Scientist: The target is a TOBE domain-containing protein from Alloacidobacterium dinghuense, possibly just one domain of it.

Target sequence: MKISARNVLGGTVKNVTKGAVNAEVTLALQGGETVVSIITNHSVDSLGLHEGSAAHAIIKASEVMVGKNVENAKLSARNVLSGEVARLEPGAVNSEVEIKLAGGTPIVASITKASVRALDLQLGNKVSAIIKASHVLLGV

Starting minibinder: SDYSNFSPEERAEYRRAFREARASGGYGLGESQLRASDAELDRRVDEILDNVSRATLEYILARLQQ

Predicted starting complex, target first:
């Protein structure tokens, strides 16, 4: 699969819970992390998703927030993935931050240079990638 | 991951890589790492070596030494 999203993470569907219109899909990533996606029931059906399905989580770098010291915070975002800053790449306006999760999975965030400065992000920092479930697309 | 088994030679290599990256304009370093004195940077590098996984450290070193 080739798409412009910076995060294409392979995994296996662990659970599908359908609501009235939308479904919550939990994906177990190859590194052992879980990611939650909220998509329409129609998409679940058209993609043929069920427990055991192979799928990818697709997340734009601009939709990944970075937080320090959020392990004990209560956040409405369903995905709070702890990792270590492995790469900082400054651009003109935004910086790219690569976070390596405990299982080795890389997550790429694109945040403003002001945010990098405000968080005092450095190589080796312990951080969390924070991702809304509705911003996680699934592909097969 | 064994965070505490870096030899003095390995620690010196990481310290040198961070100092050289800072001296070359600091690409890929955070602002606090850029502004640190030599002693403070070495201390921060030692902290990283003690608390960050070996896989991440090897990735960081390889990129700093490009």
């Amino acid at each position: 699969m080739k798409i412009s999203a910076r995060n294409v993470l392979g995994g296996t569907v662990k659970n599908v819970t359908k609501g009235a219109v939308n479904a919550e899909v939990t994906l177990a990533l190859q590194g052992g992390e879980t990611v939650v996606s909220i998509i329409t029931n129609h998409s679940v059906d058209s993609l043929g998703l069920h427990e055991g399905s192979a799928a990818h989580a697709i997340i734009k770098a601009s939709e990944v927030m970075v937080g320090k010291n959020v392990e004990n915070a209560k956040l409405s975002a369903r995905n709070v993935l702890s990792g270590e800053v492995a790469r900082l790449e400054p651009g003109a306006v935004n910086s790219e931050v690569e976070i390596k999760l405990a299982g080795g999975t890389p997550i790429v965030a694109s945040i403003t240079k002001a945010s990098v400065r405000a968080l005092d992000l450095q190589l080796g920092n312990k951080v969390s990638a924070i991702i809304k479930a509705s911003h996680v697309l699934l592909g097969v | 991951s064994d965070y505490s088994n870096f030899s003095p030679e390995e620690r010196a290599e990481y310290r040198r890589a961070f100092r050289e990256a800072r001296a070359s304009g600091g690409y890929g370093l955070g602002e606090s790492q850029l502004r640190a004195s030599d002693a403070e940077l070495d201390r921060r590098v030692d902290e990283i070596l003690d608390n960050v996984s070996r896989a991440t450290l090897e990735y960081i070193l390889a990129r700093l030494q490009q």

Colleague: Every structure and every effect on binding here comes from computation rather than measurement.

Scientist: What does Phe18Ile/Tyr27Phe/Ile48Ala do to the binder? Phe18 rests against the target's Leu123, Tyr27 hydrogen-bonds to Glu89 and lies against it and Pro90, and Ile48 grazes Leu123 and Gly124.

Colleague: The variant is a poorer predicted binder, so the starting design remains the incumbent. It cannot be placed reliably on the target. Shrinking the hydrophobic side chains around the target's Leu123 may be costly, but the mutations can't be separated.

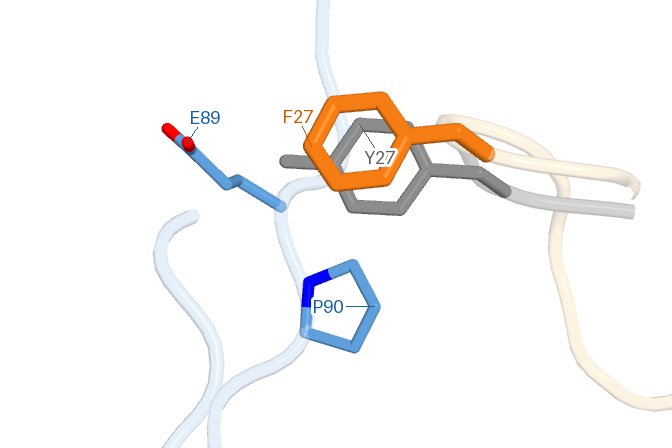
Binder mutation Tyr27Phe beside Glu89 and Pro90, with the old side chain gray, the new one orange and target residues blue. In every panel, a dashed line is a polar contact in that particular model; the text goes by what most predictions agree on, which may be fewer bonds.

Scientist: And Gly28Met/Gln33Leu/Thr56Asn? Gly28 brushes the target's Leu88 and Leu123, Gln33 hydrogen-bonds to Gln122 and the Leu123 backbone, and Thr56 bonds to Glu84 while touching Ala86.

Colleague: The modelled interaction gets much weaker, and the incumbent stays. No trustworthy arrangement emerges. Methionine may crowd the binder's loop, and leucine lacks glutamine's polar amide, though both explanations are guesses.

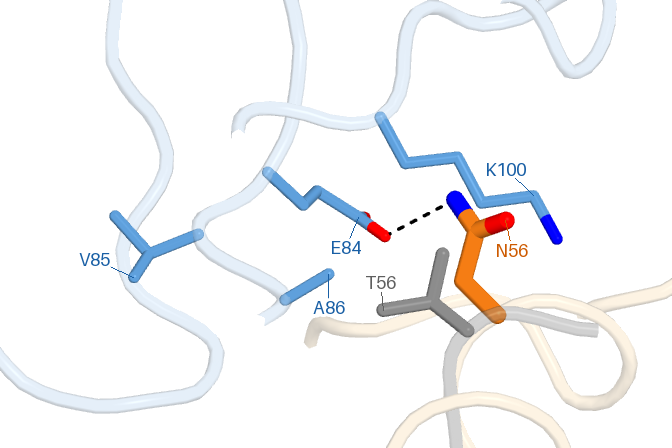
Binder mutation Thr56Asn with target residues Glu84, Val85, Ala86 and Lys100.

Scientist: What about Ile48Met/Val52Thr/Ala55Ser? Ile48 skims the target's Leu123 and Gly124, Val52 sits against Glu84 and Gly124, and Ala55 has no lasting contact.

Colleague: This is predicted to boost binding greatly, and it becomes the incumbent. Thr52 stays against the target's Gly124 and now hydrogen-bonds to its backbone. Met48 keeps the same light contacts, Ser55 brushes Lys100, and the binder's Gln33 loses its bond to the Leu123 backbone. Threonine offers valine's shape plus a hydroxyl, which plausibly suits exposed backbone, but the gain belongs to the set.

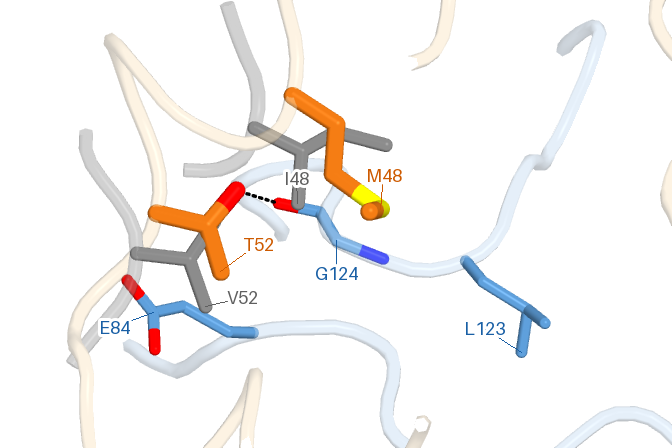
Binder mutations Val52Thr and Ile48Met with target residues Glu84, Leu123 and Gly124.

Scientist: From there, how does Tyr3Phe/Thr52Glu/Ile60Phe fare? Tyr3 hydrogen-bonds to the target's Lys126, Thr52 to the Gly124 backbone, and Ile60 nestles against Ala86 and Leu123.

Colleague: It is expected to reduce affinity sharply and is set aside. Its position on the target is uncertain. Glutamate at 52 could be repelled by the target's Glu84, and phenylalanine may be too bulky at 60.

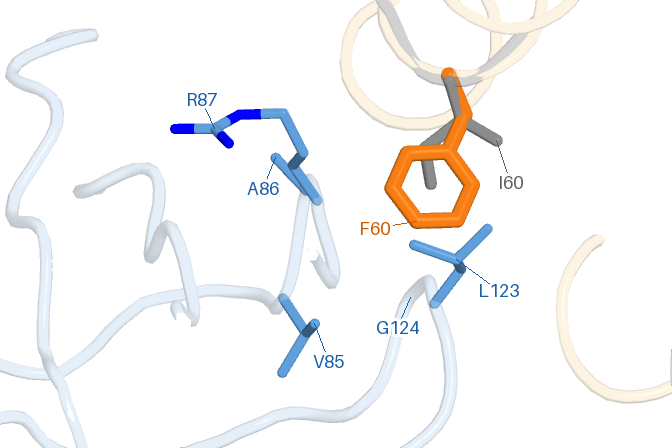
Binder mutation Ile60Phe, laid onto the earlier design's pose, near target residues Ala86, Arg87 and Leu123.

Scientist: What happens with Tyr27Ala alone? That tyrosine bonds to the target's Glu89 and leans on Pro90.

Colleague: Predicted binding is essentially unchanged, and the incumbent keeps its place. Ala27 makes no persistent contact, so the ring and its hydrogen bond apparently contribute little. A visible contact need not be an important one.

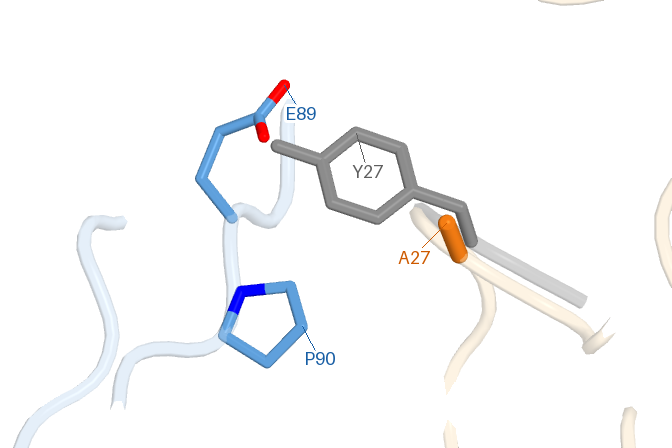
Binder mutation Tyr27Ala beside target residues Glu89 and Pro90.

Scientist: And Asn51Asp/Tyr59Arg/Leu64Arg? Asn51 has a backbone hydrogen bond to the target's Lys126, Tyr59 covers Ala86 and bonds to Glu98, and Leu64 just reaches Leu123.

Colleague: That is a far poorer predicted binder, so nothing carries forward. There is no dependable bound structure to inspect. The new arginines may put unwelcome charge over a hydrophobic patch, close to the target's own Arg87.

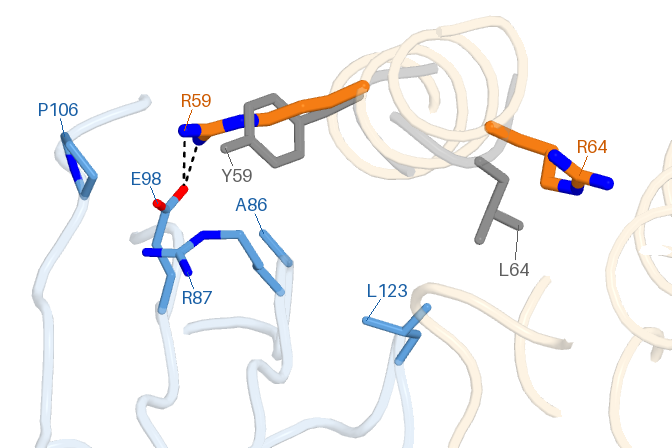
Binder mutations Tyr59Arg and Leu64Arg with target residues Ala86, Arg87, Glu98, Pro106 and Leu123.

Scientist: How about Glu31Gln/Ser32Thr/Ile60Phe? Glu31 forms a salt bridge with the target's Arg117, Ser32 hydrogen-bonds to Asp120, and Ile60 contacts Ala86 and Leu123.

Colleague: The modelled interaction gets far weaker, leaving the incumbent in place. The docking is again unreliable. Ile60Phe recurs here with different partners, which hints that a ring fits badly without proving it.

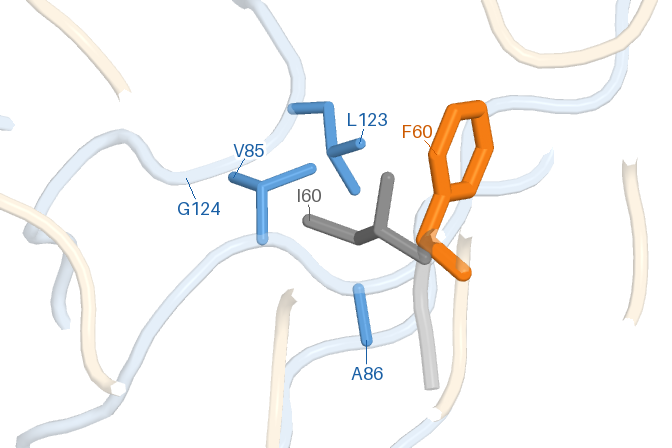
Binder mutation Ile60Phe among target residues Val85, Ala86, Leu123 and Gly124.

Scientist: What of Tyr3Arg/Gly28Ala/Glu31Gly? Tyr3 bonds to the target's Lys126, Gly28 lightly meets Leu88, Pro90 and Leu123, and Glu31 pairs with Arg117.

Colleague: It is predicted to diminish binding substantially and is dropped. Arg3 finds no regular partner, Ala28 grazes the target's Arg87 and Leu88, and Gly31 brushes Pro90. The binder's Leu29 now meets Leu123 and its Arg63 forms a salt bridge with Glu98, but Phe18 leaves Leu123 and Tyr27 loses its Glu89 bond. Moving a glycine from loop to helix may reshape this stretch unfavorably.

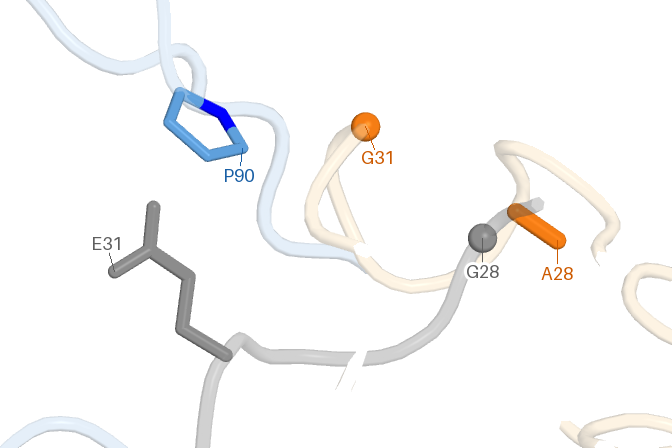
Binder mutations Glu31Gly and Gly28Ala near the target's Pro90, with the old binder laid onto the new pose.

Scientist: And Gln33Leu/Thr52Gly/Ser53Asp? Gln33 lies against the target's Gln122, Thr52 bonds to the Gly124 backbone, and Ser53 holds Glu84 through backbone and side chain.

Colleague: Expected affinity is greatly reduced, so the incumbent stands. No convincing complex is modelled. Glycine removes the hydroxyl at 52, and aspartate would face the target's Glu84 with a like charge, so either could be responsible.

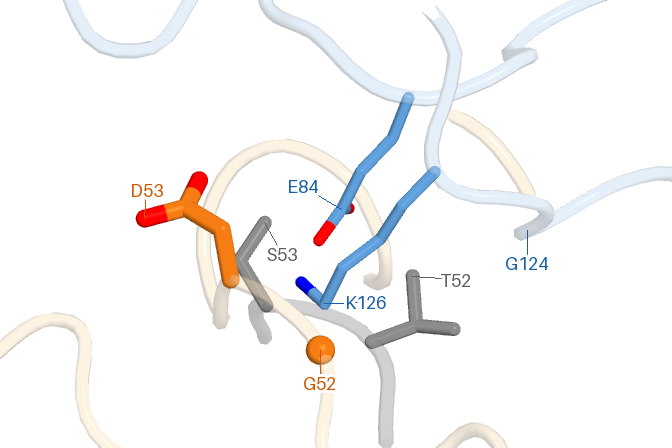
Binder mutations Thr52Gly and Ser53Asp with target residues Glu84, Gly124 and Lys126.

Scientist: What does Gly28Trp/Gln33Asn/Thr56Asn give? Gly28 skims the target's Leu88, Pro90 and Leu123, Gln33 touches Gln122, and Thr56 bonds to Glu84 and sits on Ala86.

Colleague: A much poorer predicted binder, which isn't kept. Trp28 lies against the target's Arg87 and Leu123 and pairs backbones with Leu88, while Asn33 hardly reaches Gln122. Asn56 bonds to Glu84 and the Val85 backbone, trading Ala86 for Lys100. Elsewhere, the binder's Glu31 gains a salt bridge to Lys113, and Ser32 switches from Asp120 to Gln122. These contacts look reasonable and don't explain the drop.

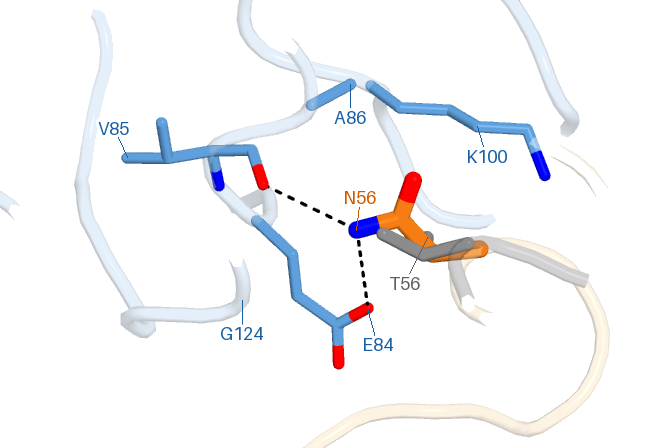
Binder mutation Thr56Asn with target residues Glu84, Val85, Ala86, Lys100 and Gly124.

Scientist: What about Gln33Met by itself? The glutamine rests on the target's Gln122.

Colleague: The modelled interaction gets stronger, making this the incumbent. Met33 only grazes the target's Leu123, but the nearby binder loop shifts. Gly28 and Gly30 now form backbone-to-backbone hydrogen bonds with Leu88, and Gly28 also bonds to Glu89, while Tyr27 gives up its Glu89 bond and Pro90 contact. The benefit may be indirect, with flexible methionine letting the loop settle along the target's strand.

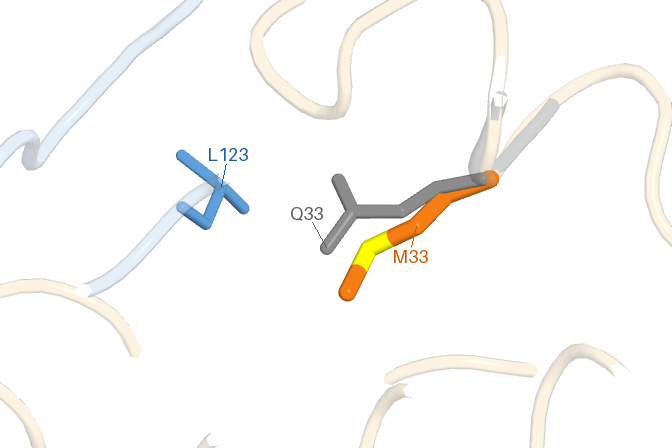
Binder mutation Gln33Met beside the target's Leu123, with the old binder laid onto the new pose.

Scientist: Building on that, how does Gly30Ser/Met48Ile/Thr52Ser do? Gly30 pairs with the target's Leu88 backbone, Met48 now presses against Leu123, and Thr52 bonds to Gly124.

Colleague: It is predicted to diminish binding severely, and the incumbent holds. The binder has no well-defined placement. Serine keeps a hydroxyl at 52, so threonine's methyl may matter too, or the cost may lie in losing glycine's backbone freedom or methionine's reach.

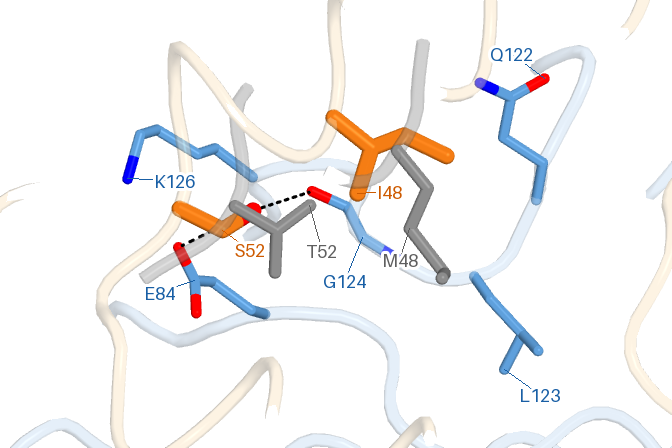
Binder mutations Thr52Ser and Met48Ile with target residues Glu84, Gln122, Leu123, Gly124 and Lys126.

Scientist: And Tyr3Pro/Tyr27Ala/Glu31Val? Tyr3 bonds to and leans on the target's Lys126, Tyr27 touches Glu89, and Glu31 sits against Pro90 with a salt bridge to Lys113.

Colleague: This is expected to enhance affinity, and it takes over as incumbent. Pro3 has no lasting contact, Ala27 skims the target's Glu89, and Val31 stays against Pro90. The binder's Thr56 and Arg63 gain packing with Lys100 and Arg87, respectively. Nonpolar valine plausibly suits a proline ring, though no mutation can be credited alone. Neither the tyrosines nor the salt bridge seems essential.

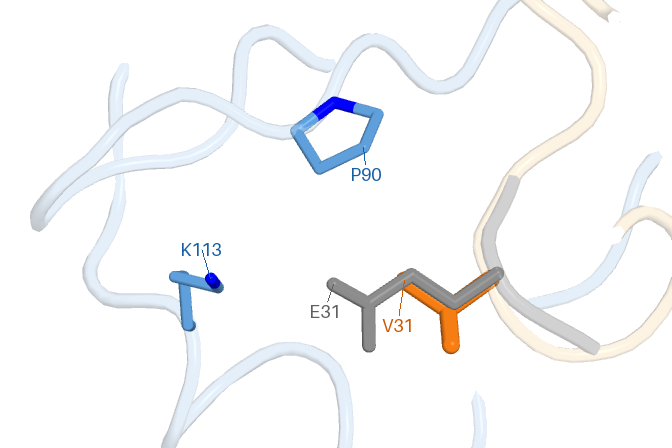
Binder mutation Glu31Val with target residues Pro90 and Lys113.

Scientist: What follows from Ala17Leu/Thr52Glu/Arg63Trp? Ala17 has no regular target contact, and Thr52 bonds to the target's Gly124. Arg63 bonds to the Ala86 backbone and lies along Arg87 despite their like charges.

Colleague: The variant is a far poorer predicted binder and is discarded. Its binding mode is unresolved. Any relief of repulsion at 63 may be outweighed by tryptophan's bulk, or by glutamate again sitting near the target's Glu84.

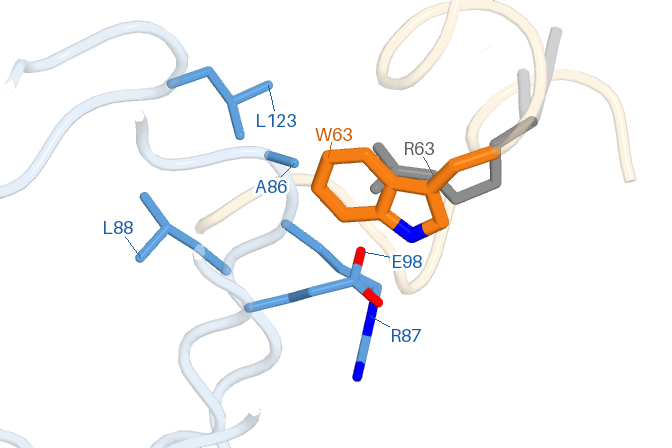
Binder mutation Arg63Trp, laid onto the earlier design's pose, near target residues Ala86, Arg87, Leu88 and Glu98.

Scientist: How about Ala27Ser/Leu29Val/Arg44Trp? Ala27 brushes the target's Glu89, Leu29 grazes Leu88 and Leu123, and Arg44 hydrogen-bonds to Gln122.

Colleague: The modelled interaction gets much weaker, so the incumbent is retained. No credible placement appears. Tryptophan may not reproduce arginine's bond to the target's Gln122, and branched valine could distort the binder's loop.

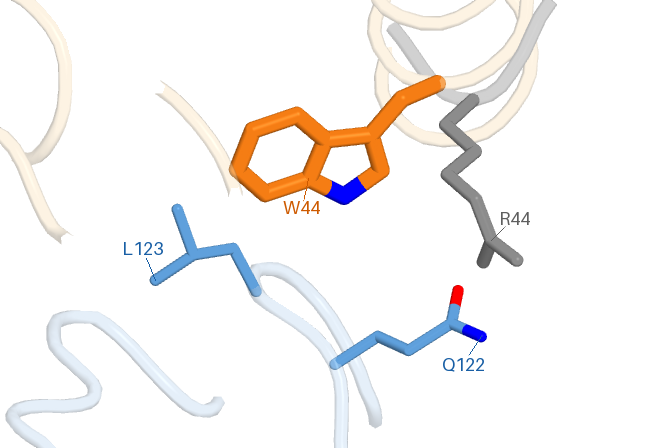
Binder mutation Arg44Trp beside target residues Gln122 and Leu123.

Scientist: And Ala27Phe/Thr52Gly/Ile60Met? Ala27 just reaches the target's Glu89, Thr52 touches and bonds to Gly124, and Ile60 rests on Ala86.

Colleague: It is expected to reduce affinity greatly and isn't adopted. Phe27 skims the target's Arg87 and Glu89, and Met60 contacts both Ala86 and Leu123. Gly52 only brushes Glu84 and Lys126, so the lost Gly124 bond is a likely contributor. Every variant that replaces Thr52 fares far worse, though always with other mutations present.

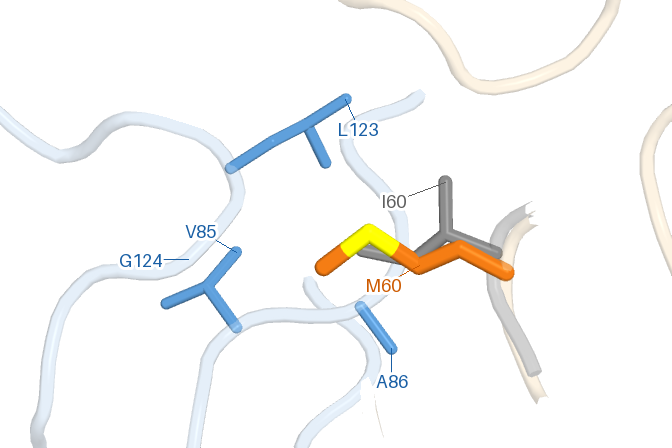
Binder mutation Ile60Met with target residues Val85, Ala86, Leu123 and Gly124.

Scientist: Which design is best overall?

Colleague: The one carrying Tyr3Pro/Tyr27Ala/Glu31Val/Gln33Met/Ile48Met/Val52Thr/Ala55Ser. It is a far better predicted binder than the start, with a confidently modelled interface.

Its sequence is: SDPSNFSPEERAEYRRAFREARASGGAGLGVSMLRASDAELDRRVDEMLDNTSRSTLEYILARLQQ

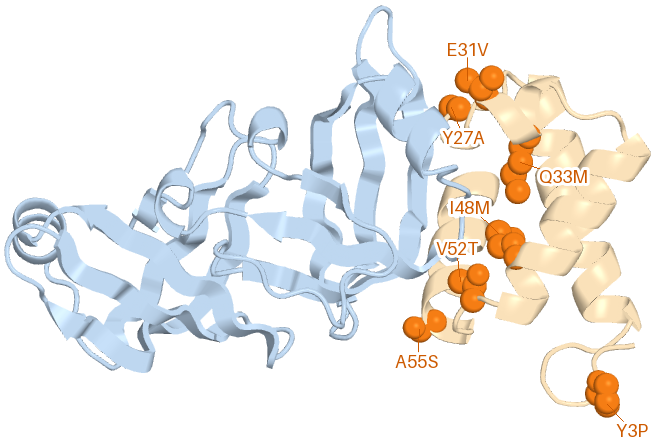
The whole final complex, with the target pale blue, the binder pale orange and side chains that differ from the start as orange spheres.

Scientist: So what does this target want from a binder?

Colleague: The predictions favor hydrophobic cover for the target's Leu123, supplied by binder residues Phe18, Met33 and Met48, and for its Ala86, supplied by Tyr59 and Ile60. They favor small hydroxyl side chains nearby, with Thr52 bonding to the target's Gly124 backbone, Ser53 and Thr56 to Glu84, and Ser55 to Lys100. Binder glycines at 28 and 30 pair with the target's Leu88 backbone, and Val31 meets Pro90. The binder's Ser32 and Arg44 bond to Gln122, Asn51 to Lys126, Tyr59 to Glu98, and Arg63 to the Ala86 backbone.

Binder positions 3 and 27 need no aromatic ring. The predictions disfavor acids at 52 or 53, replacing the loop glycines, arginines at 59 and 64, and large rings at 44, 60 or 63, although those warnings all rest on combined mutations.